Designing a minibinder for a ricin-type beta-trefoil lectin domain protein from Micromonospora

Target sequence: MTGRASGRCLDVANPDSPDPVRLRIWDCGASRTRNQSWTFAPDGSIRLLDRCMDVLAASSDDGAAIQLTTCNTTPAQRFTFNADQQLVNASSGKCLDVVATGTSNGALVEQSTCDTSVPSQRWSRS

Starting minibinder sequence: MDVAKQREHAKAAGRIAAGEATLAEYRRIIELAREIIADLRRLDPDDPNYTPEDREQLLREYTADLRRYQAQFREAERAAQ

The two are predicted to dock like this:
């Protein structure tokens, strides 16, 4: 999954670390399958290995962290692409975004109010 | 590493790229870059969010950014005279 503003991939630095692990953007790489190979499950979850993309504490706030954690059945782990290439969380109605519209390696991923004028809210699947 | 610090740095970097940064914003981003570099050097090798290889790459990138900010600040300082 690639951020359209940065050309960088949705990434987890250490996929073997205990829950939770914060999501970031990082240079795309063929050797980073365990860090960047997200699966879009039929239940609306987005998975890396055995874990799920999640909004910290099911927050509805702008700036809430997006993390990798143990899969559950809550709407905080359900995400849907809209027609504007934004990834919308079912619990908050907010969009996957990069902190401060950053494009650099290691920039953290958060949710923010959906805004089609914000290029860091646009993502491509794989 | 502090998310608030990263957020402030990224915001200032965006304004610099747009040609909109004030002298105060240049001073602040230079300070933030130095603090971020120091934080990266002190990271626990077992940090869940930064591998040793990531740390070295980020150190290179922030150091290059710091040098660029310092040069741009000197230019902006002269233009403000």
């Amino acid at each position: 999954m690639t951020g359209r503003a940065s050309g960088r991939c949705l990434d987890v630095a250490n996929p073997d670390s205990p829950d939770p692990v914060r999501l970031r953007i990082w240079d795309c790489g063929a050797s980073r399958t365990r860090n960047q190979s997200w699966t879009f499950a039929p239940d609306g979850s987005i998975r890396l290995l055995d874990r799920c993309m999640d909004v910290l504490a099911a927050s509805s706030d702008d700036g809430a962290a997006i993390q990798l954690t143990t899969c559950n059945t809550t709407p905080a782990q359900r995400f849907t692409f809209n027609a504007d290439q934004q990834l919308v969380n079912a619990s908050s109605g907010k969009c996957l975004d990069v902190v401060a519209t950053g494009t650099s390696n290691g920039a953290l991923v958060e949710q923010s109010t959906c805004d089609t004028s914000v290029p860091s809210q646009r993502w491509s699947r794989s | 590493m502090d998310v608030a610090k990263q957020r402030e740095h990224a915001k200032a970097a965006g304004r610099i790229a747009a040609g909109e940064a004030t002298l105060a914003e240049y001073r602040r981003i230079i300070e933030l870059a130095r603090e971020i570099i120091a934080d990266l050097r002190r990271l626990d090798p077992d940090d869940p969010n930064y591998t040793p290889e990531d740390r070295e790459q980020l150190l290179r990138e922030y150091t290059a950014d710091l040098r660029r900010y310092q040069a741009q600040f000197r230019e902006a300082e002269r233009a403000a005279q």

All structures and binding outcomes described here are computed predictions, not measurements.

1. The first candidate makes the replacements P48V, E61D and T63S, and is a better predicted binder than the starting design. In the binder's loop, Pro48 only grazes the target, whereas Val48 rests against target Ser17 and Val21 and forms a backbone hydrogen bond with target Asn14. In helix 3, shortening Glu61 to Asp gives up a hydrogen bond to target Asn105 but eases a close approach to the like-charged target Asp27. Binder Leu58 also loses contact with Asn105, and position 63 stays clear of the target. Either a closer loop fit or less repulsion could explain the gain. This candidate becomes the incumbent, the best design so far.

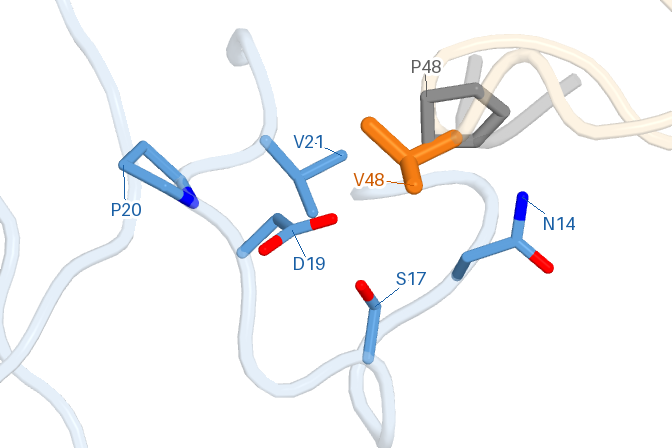
P48V beside target Asn14, Ser17 and Val21, with the old side chain in gray, the new one in orange and target residues in blue. Dashes in these pictures mark polar contacts in a single prediction; some don't hold up in repeat predictions, and the text doesn't count them.

2. With Q6K and R7K, both in helix 1, predicted affinity decreases sharply, and the model cannot place the binder reliably. The incumbent's Gln6 lightly brushes target Gly106 and Leu108, while its Arg7 lies against target Val99 and forms a salt bridge with target Glu110. Lysine keeps arginine's charge but lacks its broad guanidinium group, so it may bridge less well, although either replacement could be responsible.

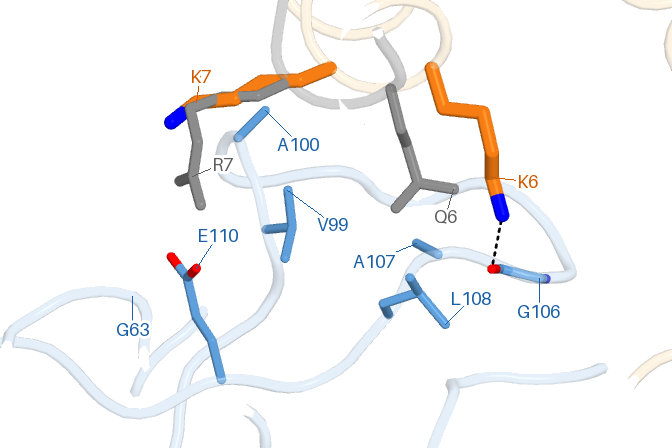
Q6K and R7K near target Val99, Gly106, Leu108 and Glu110.

3. I16V, Q72E and A79R together are predicted to be helpful. Position 16 in helix 1 and positions 72 and 79 in helix 3 make no lasting contact with the target before or after, so the contacts do not explain the gain. All three replacements pass into the new incumbent.

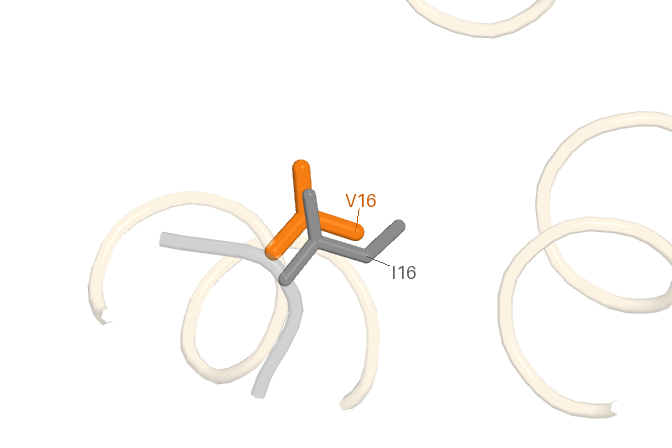
I16V, with no target residue near enough to be shown.

4. Combining R7Q, L58Q and D61S gives a much poorer predicted binder, with no dependable bound arrangement. Neutral glutamine cannot reproduce Arg7's salt bridge to target Glu110, and at position 58 it puts a polar amide where leucine covers target Trp26. Asp61 has only slight contact with target Asn105, which makes the other two replacements the likelier causes. The incumbent stays.

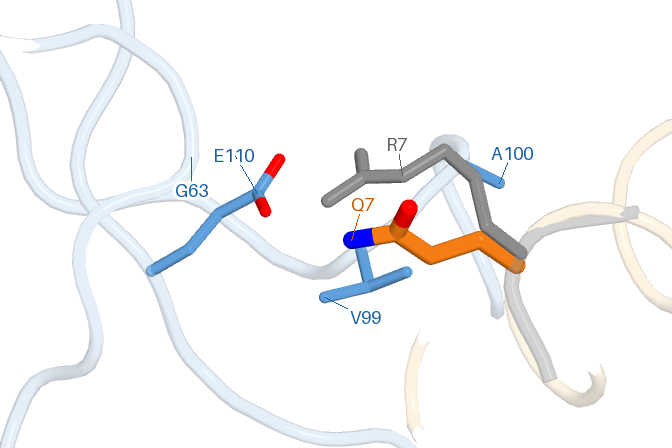
R7Q, overlaid on the incumbent's pose, near target Val99 and Glu110.

5. When I29V and Y50W are introduced, the modelled interaction gets stronger. In the loop, Tyr50 merely skims target Ala13 and Asn14, whereas the larger Trp50 settles against target Gly106 and Leu108. Elsewhere, binder Gln6 gains a hydrogen bond to the backbone of Gly106, binder Asp47 gains a backbone hydrogen bond with Asn14, and binder Leu58 regains target Asn105, though binder Val48 leaves target Val21. Position 29 in helix 2 remains off the interface. The indole's broad surface is a plausible source of the gain, but it is not tested alone. Both replacements are carried forward in the new incumbent.

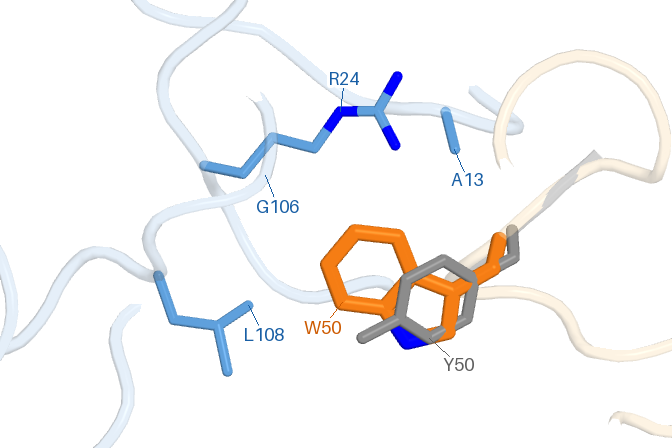
Y50W among target Ala13, Arg24, Gly106 and Leu108.

6. The candidate carrying R7K and D54E is far less likely to bind, by the model, and its position on the target is uncertain. The incumbent's Arg7 pairs with target Glu110, and its Asp54, in helix 3, pairs with target Arg24 while touching target Trp26. Both replacements preserve charge, which suggests that side chain length or shape matters in at least one of these salt bridges.

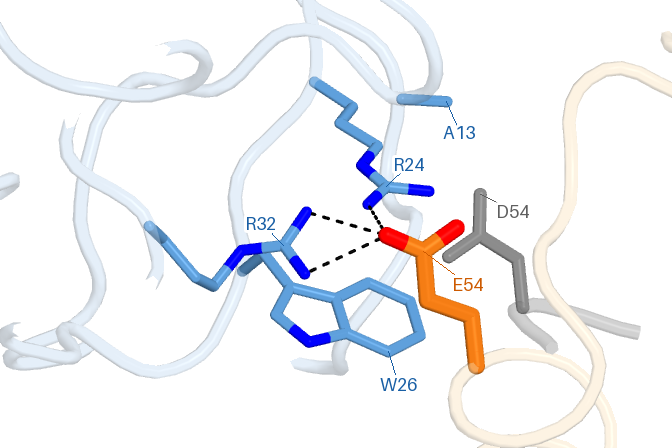
D54E beside target Arg24 and Trp26.

7. Q6K and D61T are jointly predicted to be very harmful, and no trustworthy complex emerges. The incumbent's Gln6 now hydrogen bonds to the backbone of target Gly106 and Leu108 and nestles against target Ala107 and Leu108. An amide can both donate and accept hydrogen bonds, whereas lysine's charged tip only donates. That loss seems more serious than disturbing Asp61's faint contact with target Asn105.

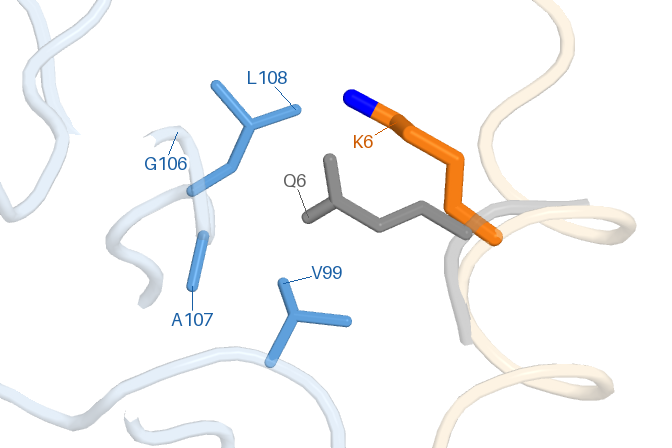
Q6K, superimposed on the incumbent's pose, beside target Gly106, Ala107 and Leu108.

8. Predicted affinity falls steeply with A10E, N49Q and D54H, leaving the binding mode unresolved. Ala10 in helix 1 just reaches target Ala100, and glutamate adds bulk and charge there. Asn49 in the loop lies against target Arg22 and hydrogen bonds to its backbone, a fit that the longer glutamine may overshoot. Histidine removes the negative charge that Asp54 offers target Arg24. Any of these could contribute.

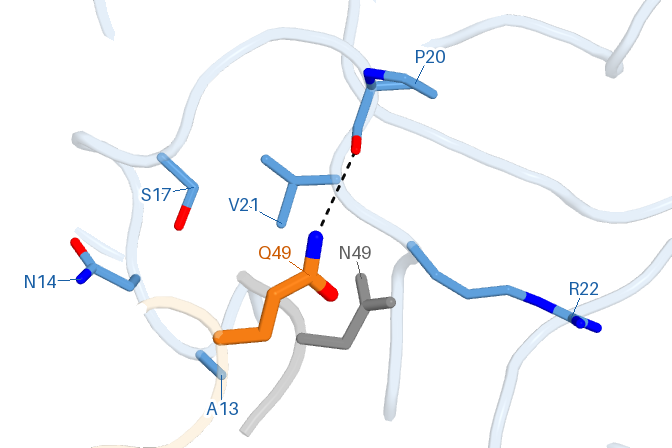
N49Q near target Asn14, Val21 and Arg22.

9. A13E, E25Q and V29L yield a much poorer predicted binder. None of these positions, in helices 1 and 2, contacts the target steadily with either side chain, yet the interface shifts. Binder Val48 meets target Ser17 and binder Asp61 hydrogen bonds to target Asn105, but the loop loses its Asp47 bond to target Asn14, its Asn49 packing against target Arg22 and its Trp50 contact with target Gly106. The effect appears indirect, perhaps arising from altered packing within the binder.

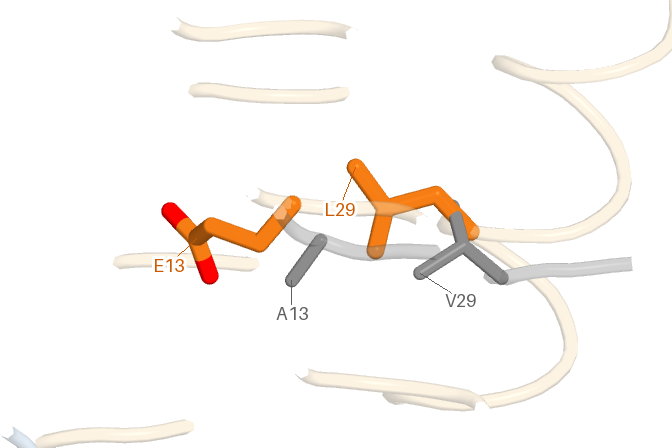
A13E and V29L, with no target residue close enough to appear.

10. With N49E and D61Q, the modelled interaction gets much weaker. Glu49 loses asparagine's hydrogen bond to the backbone of target Arg22 and only skims that region, despite its complementary charge. Gln61 gains a hydrogen bond to the backbone of target Asn105, and binder Val48 engages target Ser17. However, binder Asp47, Trp50 and Thr51 lose their contacts with target Asn14, Leu108 and Ala13, respectively. The new bonds apparently cannot compensate for a displaced loop.

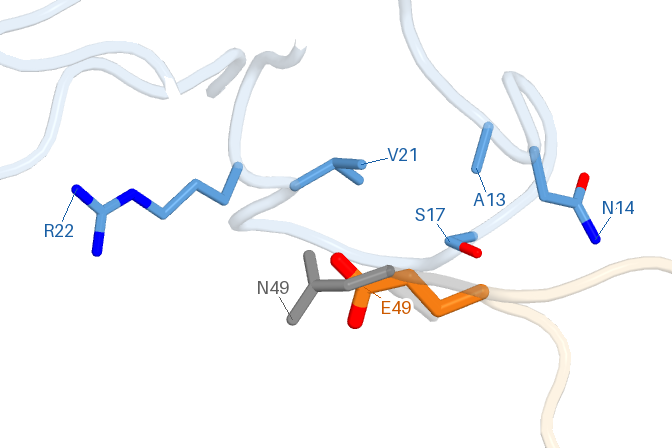
N49E near target Ala13, Asn14, Ser17, Val21 and Arg22.

11. R7N, A10Y and W50Q make binding far less likely, by the model, which finds no convincing placement. Asparagine lacks the reach and charge that Arg7 uses at target Val99 and Glu110. Tyrosine may crowd the space near target Ala100, and glutamine withdraws Trp50's aromatic surface from target Gly106 and Leu108. Their separate effects cannot be distinguished.

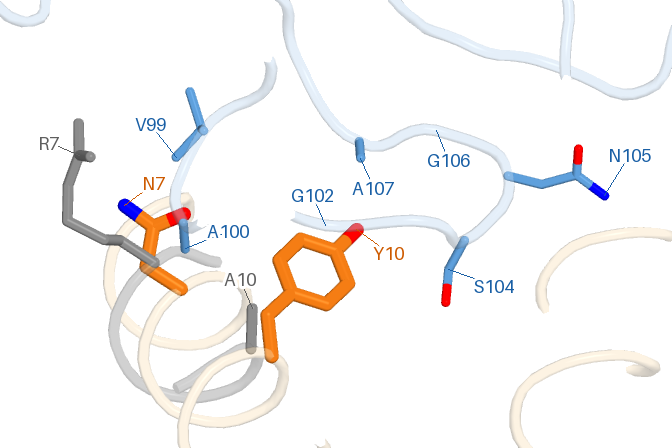
R7N and A10Y near target Val99, Ala100 and Gly106.

12. The combination Q6R, R7E and N49D is predicted to be strongly harmful, and the complex is poorly defined. Reversing the charge at position 7 would turn attraction to target Glu110 into repulsion. Arginine is bulkier than the Gln6 that fits along target Gly106 to Leu108. Aspartate keeps Asn49's size but lacks its side chain hydrogen bond donor, which may matter at the backbone of target Arg22.

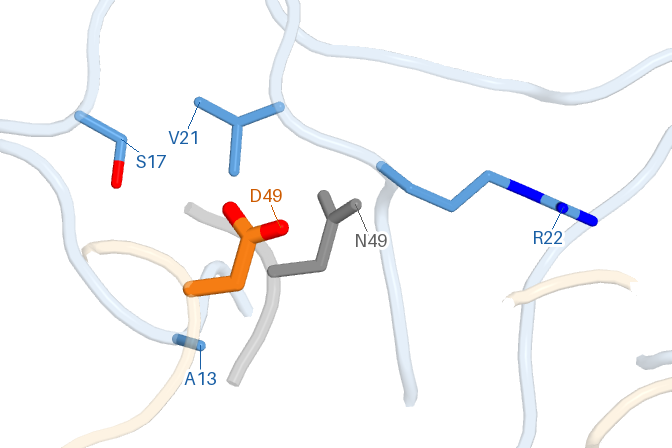
N49D beside target Val21 and Arg22.

13. A large decrease in predicted affinity follows Q6L, D54M and L58S, with no reliable docking. Leu6 and Met54 offer nonpolar surface, but their side chains cannot replace Gln6's hydrogen bonds to the target backbone or Asp54's salt bridge to target Arg24. Serine is probably too small to cover target Trp26 and Asn105 as Leu58 does.

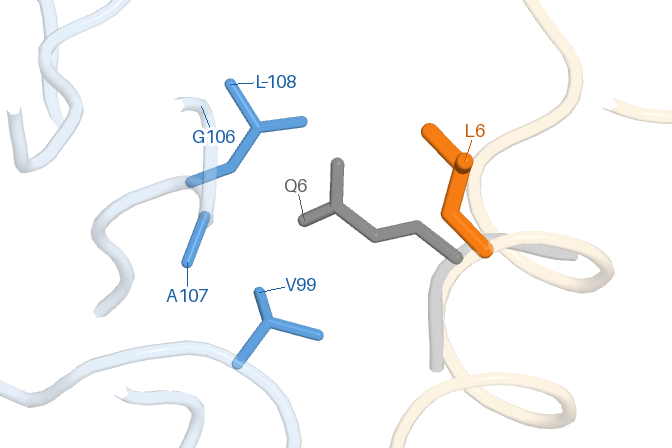
Q6L, laid over the incumbent's pose, beside target Gly106, Ala107 and Leu108.

14. The candidate with Q6M, D47S and Q57L is a far poorer predicted binder, and its orientation is unsettled. Methionine approximates Gln6's length without its amide, again suggesting a need for polar bonding near target Gly106. Still, the other replacements may contribute. Asp47 bonds to target Asn14 through the backbone, which serine could affect by reshaping the loop, and branched leucine may fit target Trp26 differently from Gln57 in helix 3.

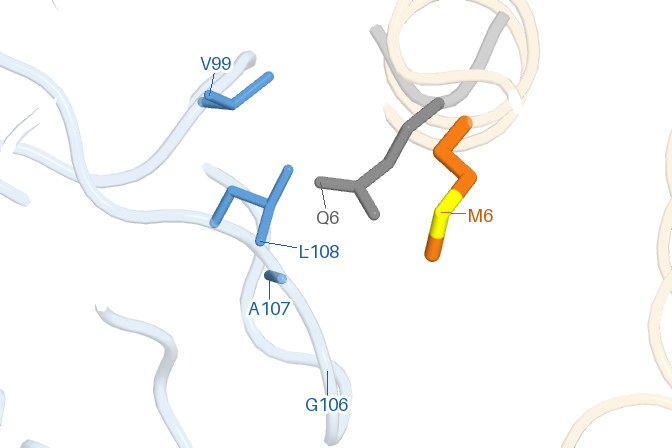
Q6M near target Val99, Gly106, Ala107 and Leu108.

15. Under K11M and D54E, the modelled interaction weakens greatly, and no bound geometry is well supported. Lys11 in helix 1 scarcely reaches target Ala100, whereas Asp54 engages target Arg24 and Trp26. As in candidate 6, glutamate's extra methylene may misplace the carboxylate, although an effect of Met11 cannot be excluded.

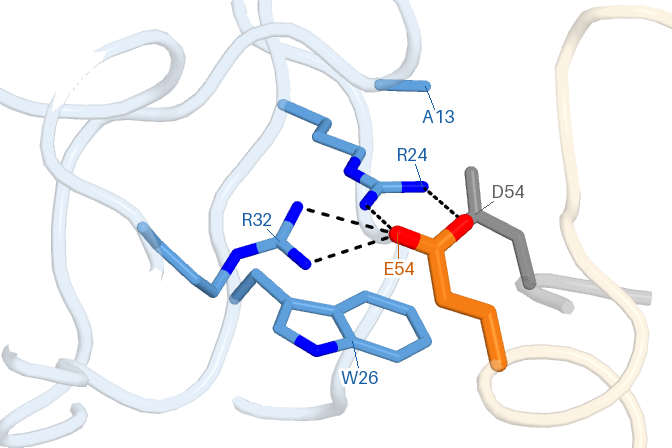
D54E near target Ala13, Arg24 and Trp26.

16. N49Q, L58Q and D61N are together predicted to be highly harmful, and the model offers no credible complex. Gln49 lengthens the side chain that fits target Arg22, Gln58 brings polarity to leucine's contact with target Trp26, and Asn61 removes a charge at the fringe near target Asn105. Both glutamines appear in earlier candidates with similar outcomes, which casts suspicion on them without isolating either.

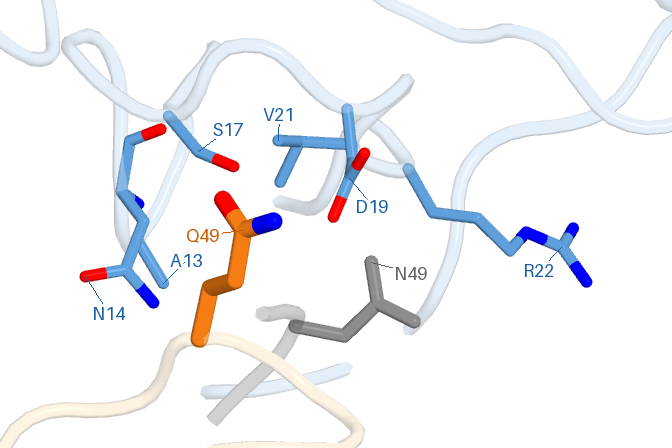
N49Q, placed on the incumbent's pose, near target Asn14, Val21 and Arg22.

17. V48P and D61E restore two starting residues, and predicted affinity decreases greatly. Val48's backbone hydrogen bond with target Asn14 gives way to one between Pro48 and target Ser17. Binder Asp47 also loses Asn14, and binder Trp50 loses target Leu108. Glu61 hydrogen bonds to target Asn105 but again approaches the negative target Asp27. This agrees with candidate 1, though proline's constrained backbone and the charge repulsion remain inseparable as causes.

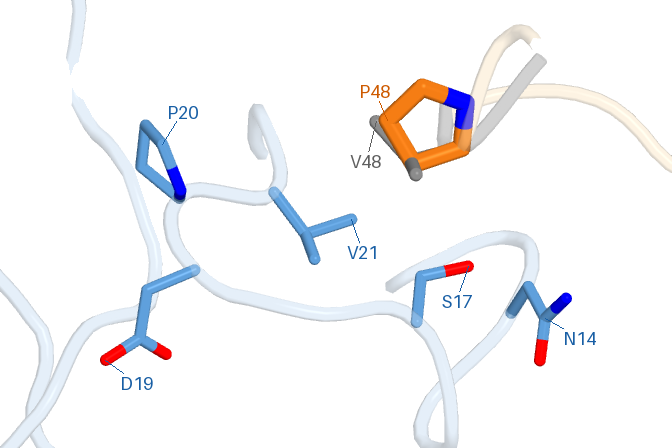
V48P beside target Asn14, Ser17 and Val21.

The best design overall is candidate 5, a far better predicted binder than the starting design, with a confidently modelled interface. It carries I16V, I29V, P48V, Y50W, E61D, T63S, Q72E and A79R.

Final sequence: MDVAKQREHAKAAGRVAAGEATLAEYRRVIELAREIIADLRRLDPDDVNWTPEDREQLLRDYSADLRRYQAEFREAERRAQ

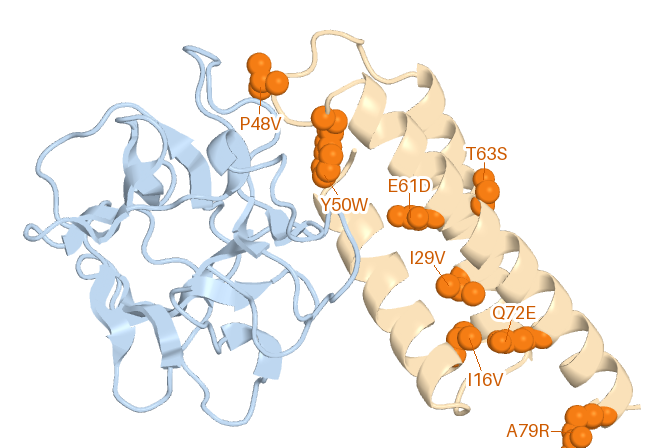
The final complex, with the target in pale blue, the binder in pale orange and side chains that differ from the start as orange spheres.

The predictions favor a binder that engages this target through three regions, although every candidate changes several residues, so individual preferences are inferred. Helix 1 supplies a nonpolar Val3 against target Leu108, the Gln6 amide for the backbone of target Gly106 and Leu108, and a long, positive Arg7 for target Val99 and Glu110. The loop supplies backbone bonds from Asp47 and Val48 to target Asn14, a short, neutral Asn49 for target Arg22, a large aromatic Trp50 for target Gly106 and Leu108, and Thr51 against target Ala13. Helix 3 supplies a short, acidic Asp54 for target Arg24, with Gln57 and hydrophobic Leu58 against target Trp26.

The predictions also favor avoiding proline at binder position 48, glutamate at 61 near target Asp27, polar residues at 58, and positive or purely nonpolar side chains at 6. Even replacements that preserve charge at 7 and 54 appear only in much poorer predicted binders, and changes away from the interface deserve care because they can accompany a loss of the loop's contacts.